# Shaping a minibinder against a fungal nucleotide hydrolase

The target was an oxidized purine nucleoside triphosphate hydrolase from Endogonaceae, or possibly one domain of it. The site consisted mostly of loops, with a few strand residues among them.

Target sequence: MTEVRIASKKIFTLVLLHIEAQKKILLGFKKRGFGADRYNGFGGKVEAGETIEAAAYRELEEEAGITTDVLEKVGLLWFTFRGDTKGLEVHVFRAASYNGVPMESEEMKPQWFPTSEIPFSQMWADDHHWFPLFLSGKKFVGKFHFLEDQVTITGKVLDVVDELPEGFDIGIDSC

Starting minibinder, 63 residues: QLLSPLQFRSALRMEYMAAREAGLVDGGDDAIDELYEFMDEFIDPNAEYTREDVMEALRRLLQ

A model of the two together, with the target as the first chain:
Amino acid sequence: MTEVRIASKKIFTLVLLHIEAQKKILLGFKKRGFGADRYNGFGGKVEAGETIEAAAYRELEEEAGITTDVLEKVGLLWFTFRGDTKGLEVHVFRAASYNGVPMESEEMKPQWFPTSEIPFSQMWADDHHWFPLFLSGKKFVGKFHFLEDQVTITGKVLDVVDELPEGFDIGIDSC
Amino acid sequence: QLLSPLQFRSALRMEYMAAREAGLVDGGDDAIDELYEFMDEFIDPNAEYTREDVMEALRRLLQ
């Protein structure tokens, strides 16, 4: 039995731009590195001295070339991977509008999808579990454990909540 | 028989991690970075791959 003992966490942001009136969502095709060859929202690692919210705004502009006036925190996700002692704490934000024109970057190629045609088979395997909650305006907290292949999920907890917690506690949330 | 870029990444990662556990990969924590760098350079998002391609890629990584 291979137990995953999580010793530290990294904090990430994930921004999903959802234009509800037009029934569309902006995703990006990740071109390199962790999660490459998948569609995802826009985000990345929170840098030293940066707030989580500031990182969410910064990454949206860096990866998609757009800004937004308001981000709403809507989800909190915990990811663990077999063979890795670092957990990923992902803060999920919703943007309902944007300024500028989506532009390809070195990391991402933005693309609009109808909300009825979200390409889940080309996304991280957790997404199809919580995207329906996101699209219906629910707040959610989820935990997902992946195998080394970064495809197979062997542990899942997903809850709708009224208020999001501040983050995950490694000692409590990793077991 | 044909693997998409995503399936290729998954298959290669599995083989590389098995090789690492067996002691065939030099370098500790840097090994994962080397894998990502290799995959970023090797993989064409418009291509398809075979299982033989996975094993050839692994061979190059293990040299």

Every structure here, and every verdict on whether binding rose, fell or held, was computed rather than measured. Each variant was built on the best design so far, the incumbent, and compared with it.

## Helix 1 and the target's 148–150 loop

The first variant combined R13H and M14V in helix 1. The starting design had no reliable placement on the target, so neither old residue had known contacts. The predicted outcome was a large improvement, making this the incumbent. H13 hydrogen-bonded to the target's E148 backbone and to Q150, which it also lay against, while V14 nestled against target E148 and D149. The more compact pair may have let the helix settle against this loop, though neither swap was tested alone.

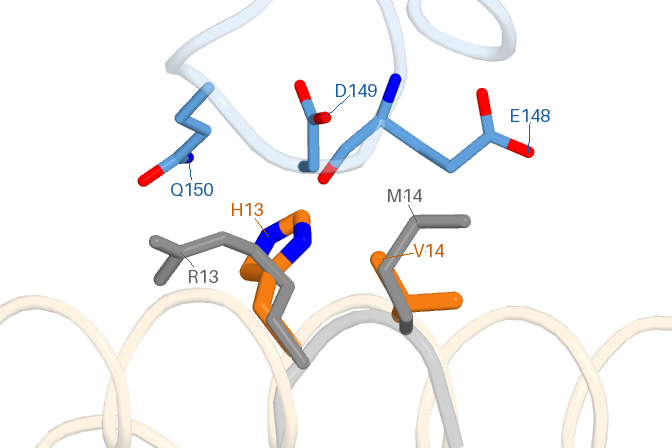
R13H and M14V beside target E148, D149 and Q150, with old side chains in gray, new ones in orange and target residues in blue. Each close-up shows one of several predicted models, with close polar atoms joined by dashes; a bond that most other predictions lack is treated as absent in the text.

## Helix 2 and the far end of helix 1

Next came E21D with Y36L. E21 had grazed target M1, while Y36, in helix 2, had rested on target G33 and F34 and hydrogen-bonded to Q150. Predicted affinity worsened sharply, and the variant had no dependable pose. Leucine lacks both the ring and the hydroxyl of tyrosine, a plausible cause, although E21D could have contributed.

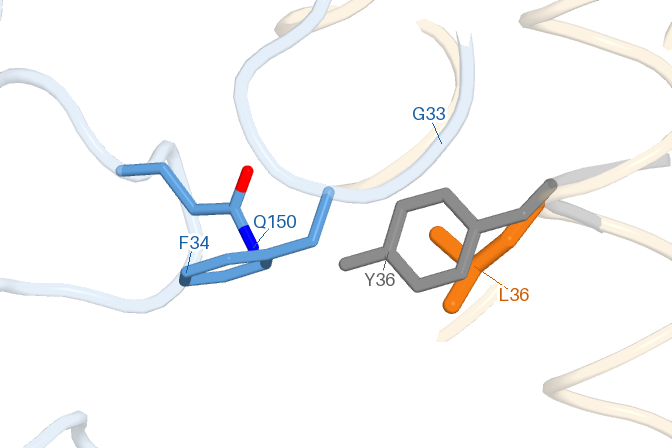
Y36L overlaid on the incumbent's pose, with target G33, F34 and Q150.

E21Q alone removed the charge from the side chain that brushed target M1. The target was expected to be bound about as well as before, and the incumbent stayed. Q21 lightly touched target T2, and binder L6 gained contact with target D37. The charge at position 21 appeared dispensable.

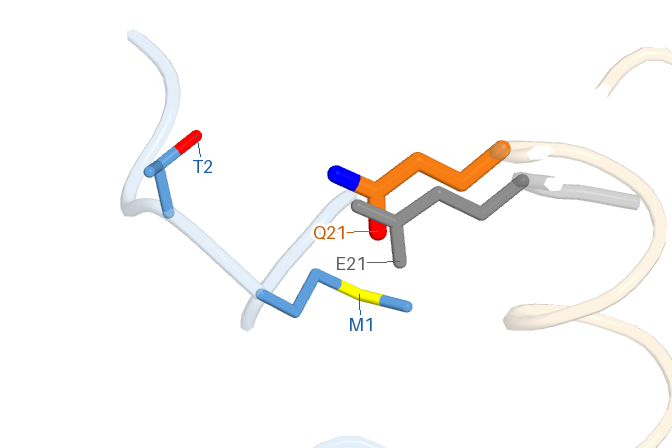
E21Q with target M1 and T2.

R20N and Y36N paired a residue with no lasting target contact and the tyrosine that spanned target G33, F34 and Q150. This was a predicted regression from the incumbent. N20 also made no steady contact, and N36 only skimmed target F34. Asparagine was probably too short to do the tyrosine's job, though the swaps were not separated.

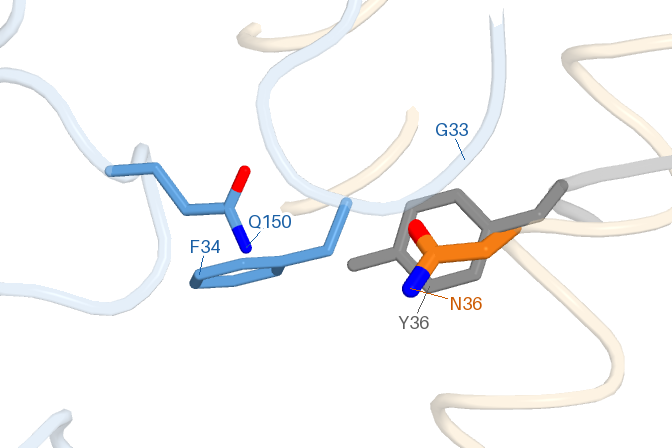
Y36N with target G33, F34 and Q150.

I32D put an acid in helix 2, where the isoleucine had made no consistent contact. Modelled binding improved, and the variant became the incumbent. Binder M17 gained contact with target G83, but D32 itself sat near target D84, a pairing that should repel. Its own contacts did not explain the gain.

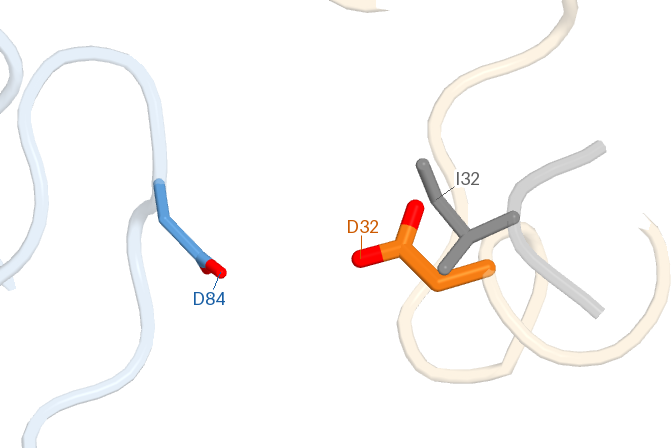
I32D with target D84.

## Contacts along target residues 32–37

R9L and S10A altered neighbors in helix 1. R9 had lain against target A36 and D37, forming a salt bridge with the latter, and S10 had hydrogen-bonded to the target's D149 backbone. Computed affinity fell steeply, with no trustworthy pose left. Neither new side chain can hydrogen-bond, so both polar links were presumably lost together.

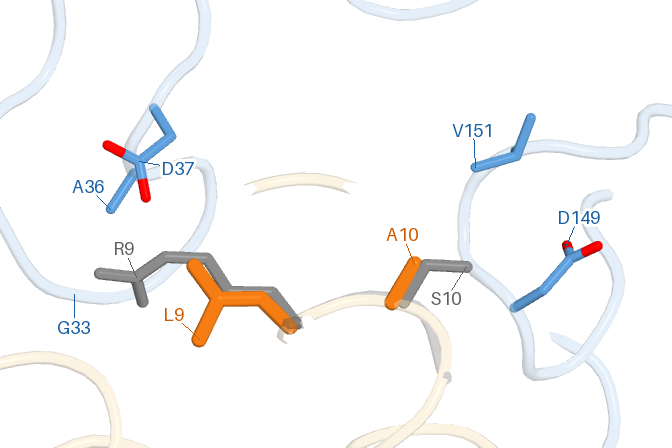
R9L and S10A overlaid on the incumbent's pose, with target G33, A36, D37, D149 and V151.

D40Q changed a helix 2 residue that had leaned on target R32 and hydrogen-bonded to the target's G33 backbone. The target was predicted to be bound far more weakly, and the binder could no longer be placed reliably. A short carboxylate probably suited this spot, accepting a backbone hydrogen bond beside a positive residue. Glutamine is longer and neutral.

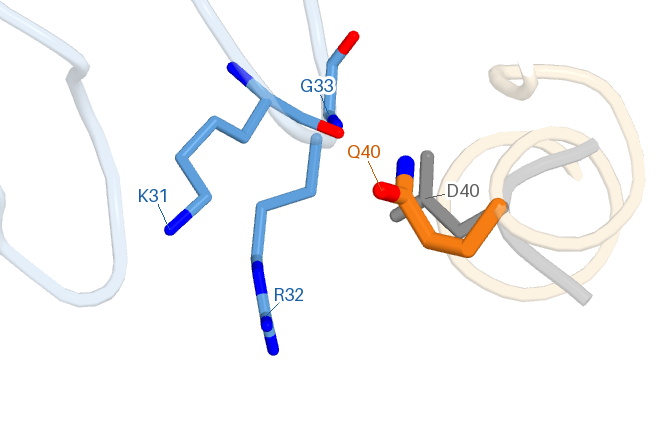
D40Q overlaid on the incumbent's pose, with target K31, R32 and G33.

## The connecting loop and the face of helix 1

L12M in helix 1 came with G28S in the following loop. Neither old residue had steadily touched the target. The prediction was an improvement on the incumbent, so both swaps were carried forward. The new residues also made no steady contact, but binder D29 gained a salt bridge with target K10, and binder R20 came near the like-charged target K86. An indirect shift in the loop or helices may have been responsible.

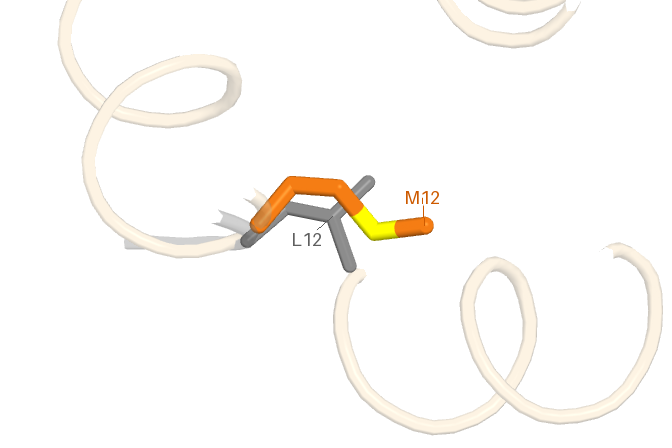
L12M, with no target residue near enough to be drawn.

V14L and R20Q replaced the valine against target E148 and D149 and the arginine near target K86. The modelled result was a large decline. L14 kept only the D149 contact, and Q20 had no stable partner. Removing a like-charge pairing should not hurt in itself, so I suspect leucine fitted less well than compact valine, though the pair left that unproven.

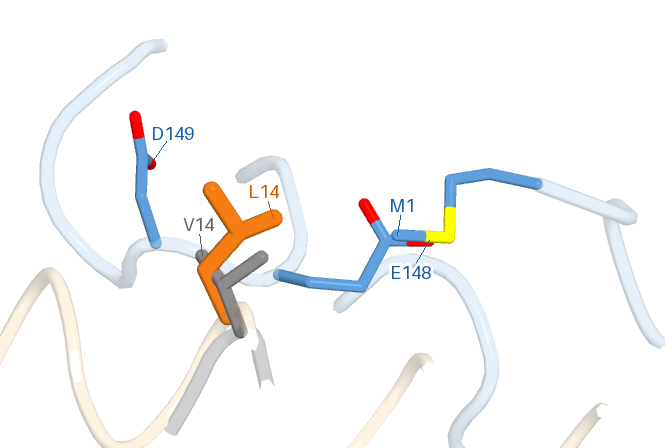
V14L with target M1, E148 and D149.

L6H and M17A changed two hydrophobic residues. L6 had contacted target D37 and R38, and M17 had spanned target G83 and E148. Predicted affinity worsened greatly. H6 retained only target R38, and A17 only target E148. Binder H13 lost its bond to the target's E148 backbone, while binder D29 lost a salt bridge with target K86 and R20 moved away from that lysine. Thinner packing probably loosened the whole helix.

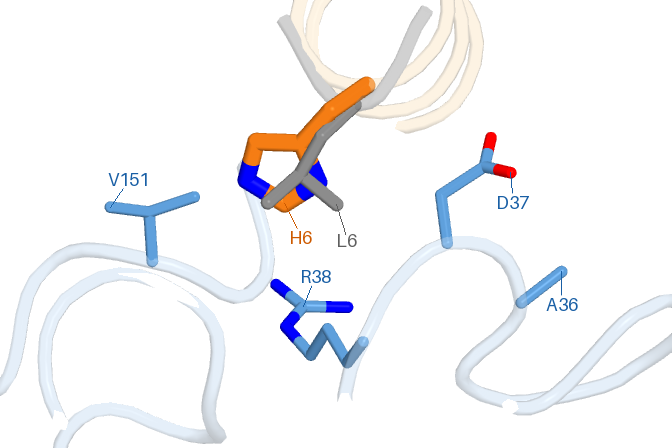
L6H with target A36, D37, R38 and V151.

## The charged contacts

R9V and D29S removed the arginine on target A36 and D37 and the helix 2 aspartate that bridged to target K10 and K86. Binding was expected to be much weaker than the incumbent's, and no convincing pose emerged. Salt bridges were given up on both helices, so either swap might have been responsible.

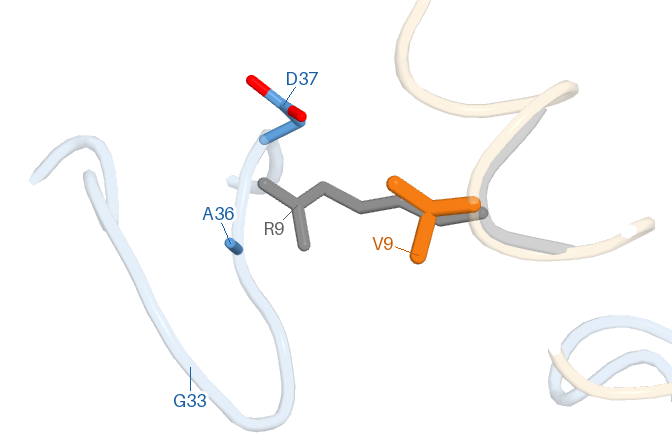
R9V overlaid on the incumbent's pose, with target G33, A36 and D37.

R9G and E21I changed the same arginine and the glutamate that now rested against target M1. This was a large predicted regression, again without a reliable placement. Glycine offers target D37 no side chain and tends to destabilize helices, making it the likelier cause.

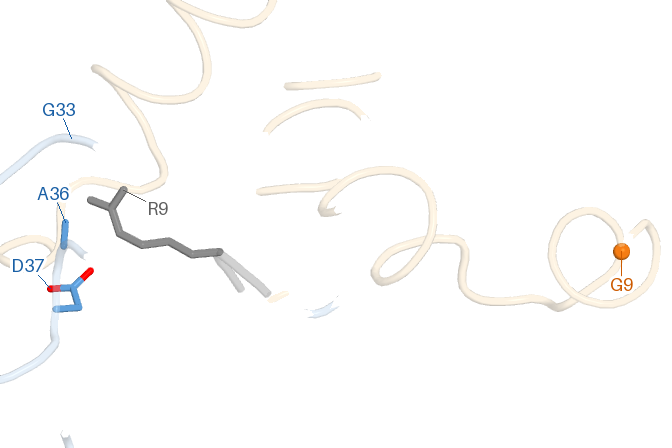
R9G overlaid on the incumbent's pose, with target G33, A36 and D37.

D32G removed an aspartate that, in the current incumbent, formed a salt bridge with target K86 while still lying near target D84. Computed binding declined. G32 made no lasting contact, binder D29 lost its bridge to target K10, and binder R20 drew away from target K86. Since aspartate outperformed both isoleucine and glycine, attraction to the lysine plausibly outweighed repulsion from the neighboring acid.

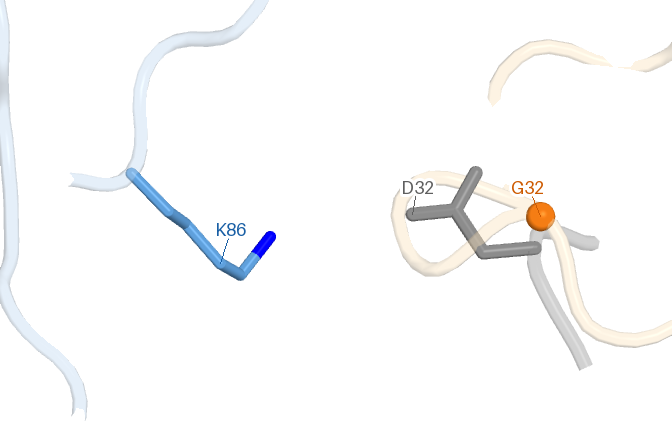
D32G with target K86.

R9H and E21R swapped the partners of target A36 and D37 and of target M1, respectively. Modelled affinity dropped sharply. H9 managed only a hydrogen bond to target D37. New salt bridges, from binder R21 to target E148 and binder R20 to target D84, did not compensate. Histidine, shorter and mostly neutral, was probably a poor substitute for arginine.

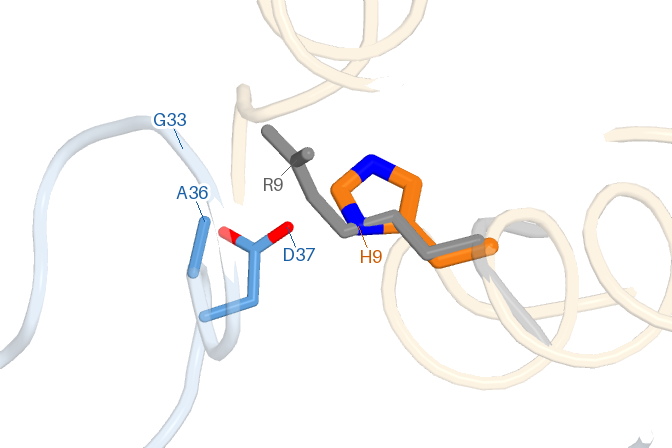
R9H with target G33, A36 and D37.

## Side-chain shape across the interface

S10T and M17Q altered the serine bonded to the target's D149 backbone and the methionine on target G83 and E148. The target was predicted to be held far less well. T10 touched target D149 without the hydrogen bond, Q17 kept only target E148, and binder R20 left the vicinity of target K86. Threonine's methyl may have misaligned the hydroxyl, and glutamine, like alanine earlier, failed to keep the contact with target G83.

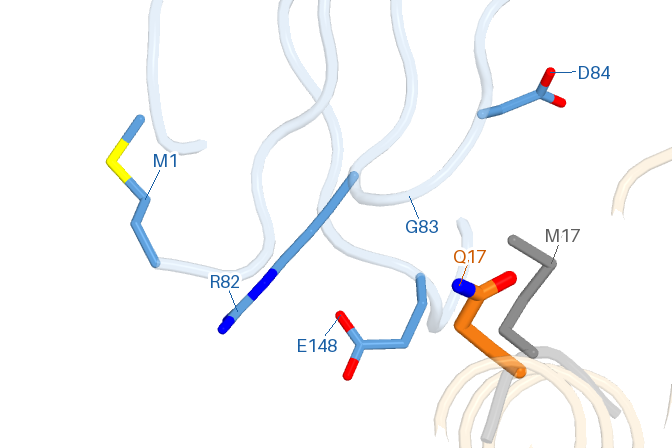
M17Q with target M1, R82, G83, D84 and E148.

M12F and E21A changed one residue with no steady contact and one resting on target M1. The prediction was essentially no change, and the incumbent was kept. F12 stayed off the target, and A21 just brushed target M1. Binder R20 gained a salt bridge to target D84 and the binder's G27 backbone bonded to target K86, while binder D29 lost its bridge to that lysine. These shifts may have balanced out.

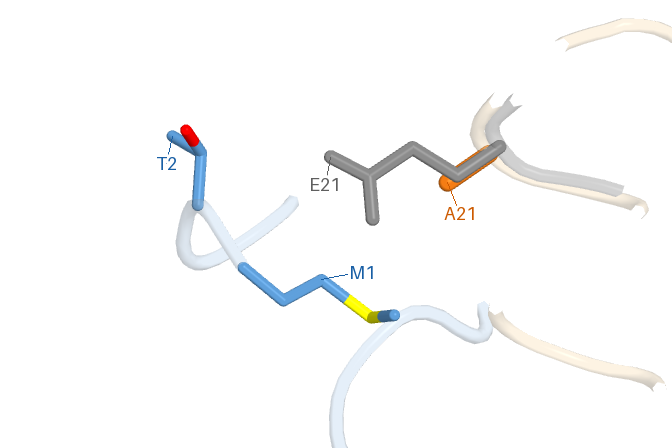
E21A with target M1 and T2.

R9K and Y36D replaced the arginine on target A36 and D37 and the tyrosine on target G33, F34 and Q150. The computed outcome was a steep decline, with no credible pose. Lysine preserved the positive charge, but aspartate could hardly have covered the surface that the aromatic ring had.

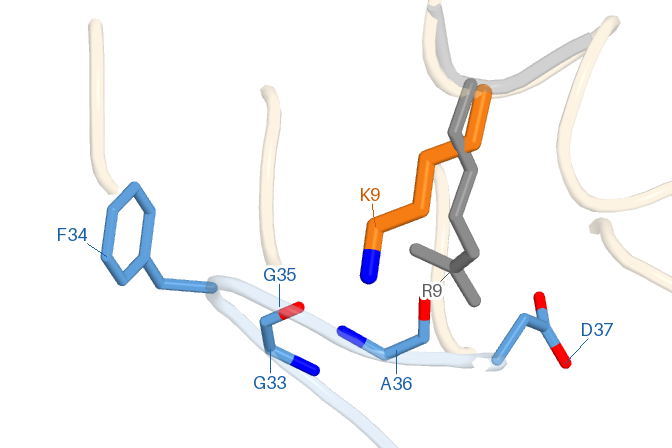
R9K overlaid on the incumbent's pose, with target G33, F34, G35, A36 and D37.

H13K and E21N changed the histidine bonded to the target's E148 backbone and Q150, along with the glutamate on target M1. Expected affinity worsened greatly. K13 still lay against target Q150 but made neither hydrogen bond, and N21 lost steady contact. Because position 21 had tolerated glutamine and alanine, losing the rigid histidine ring seemed the likelier cause.

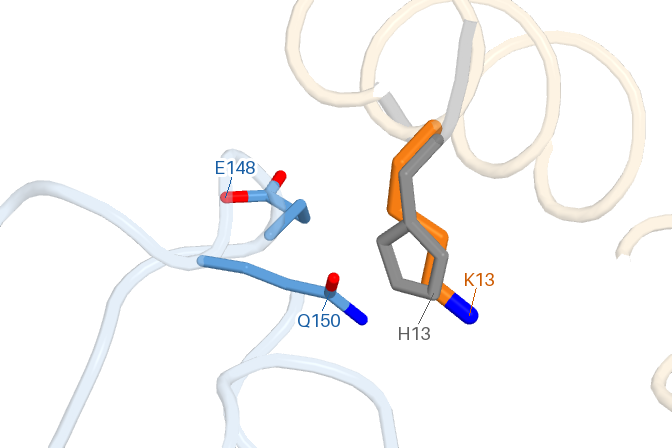
H13K with target E148 and Q150.

R9K alone kept the charge facing target D37 while changing the group that had lain against it and target A36. Binding was predicted to be far weaker than the incumbent's. K9 kept the salt bridge and hydrogen-bonded to the target's A36 backbone, and binder S10 gained packing with target D149, but the arginine's packing was gone. Charge was apparently not enough, and the broad, flat guanidinium group probably mattered too.

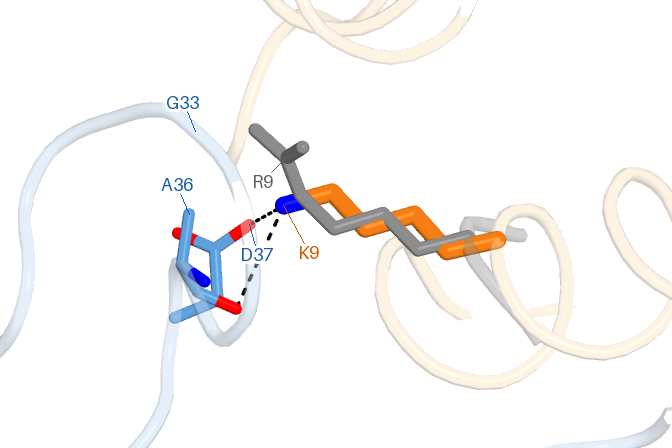
R9K with target G33, A36 and D37.

## The whole interface

The best design carried L12M, R13H, M14V, G28S and I32D. It had a confidently modelled interface and was predicted to bind far better than the start.

Final sequence: QLLSPLQFRSAMHVEYMAAREAGLVDGSDDADDELYEFMDEFIDPNAEYTREDVMEALRRLLQ

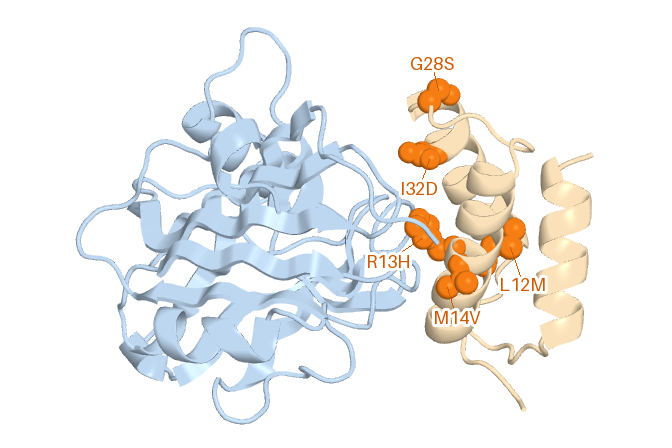
The final complex, with the target in pale blue, the binder in pale orange and side chains that differ from the start as orange spheres.

On helix 1, the predictions favored arginine specifically at position 9, against target A36 and D37. Along the target's 148–150 loop, they favored a small hydroxyl at binder position 10, histidine at 13 and a compact valine at 14. Hydrophobic L6 and M17 extended the binder's contact to target R38 and G83. Apart from R9, these preferences came from paired swaps and are less certain.

On helix 2, the predictions favored aspartate at 40 beside target R32 and G33, and at 32 near target K86. Paired swaps also pointed to aspartate at 29, facing target K10 and K86, and tyrosine at 36, across target G33, F34 and Q150.

Binder positions 12 and 21 tolerated some variation. Elsewhere, the predictions argued against shrinking the packing residues, neutralizing the contacting acids of helix 2, or assuming that a similar side chain, even one of the same charge, would serve.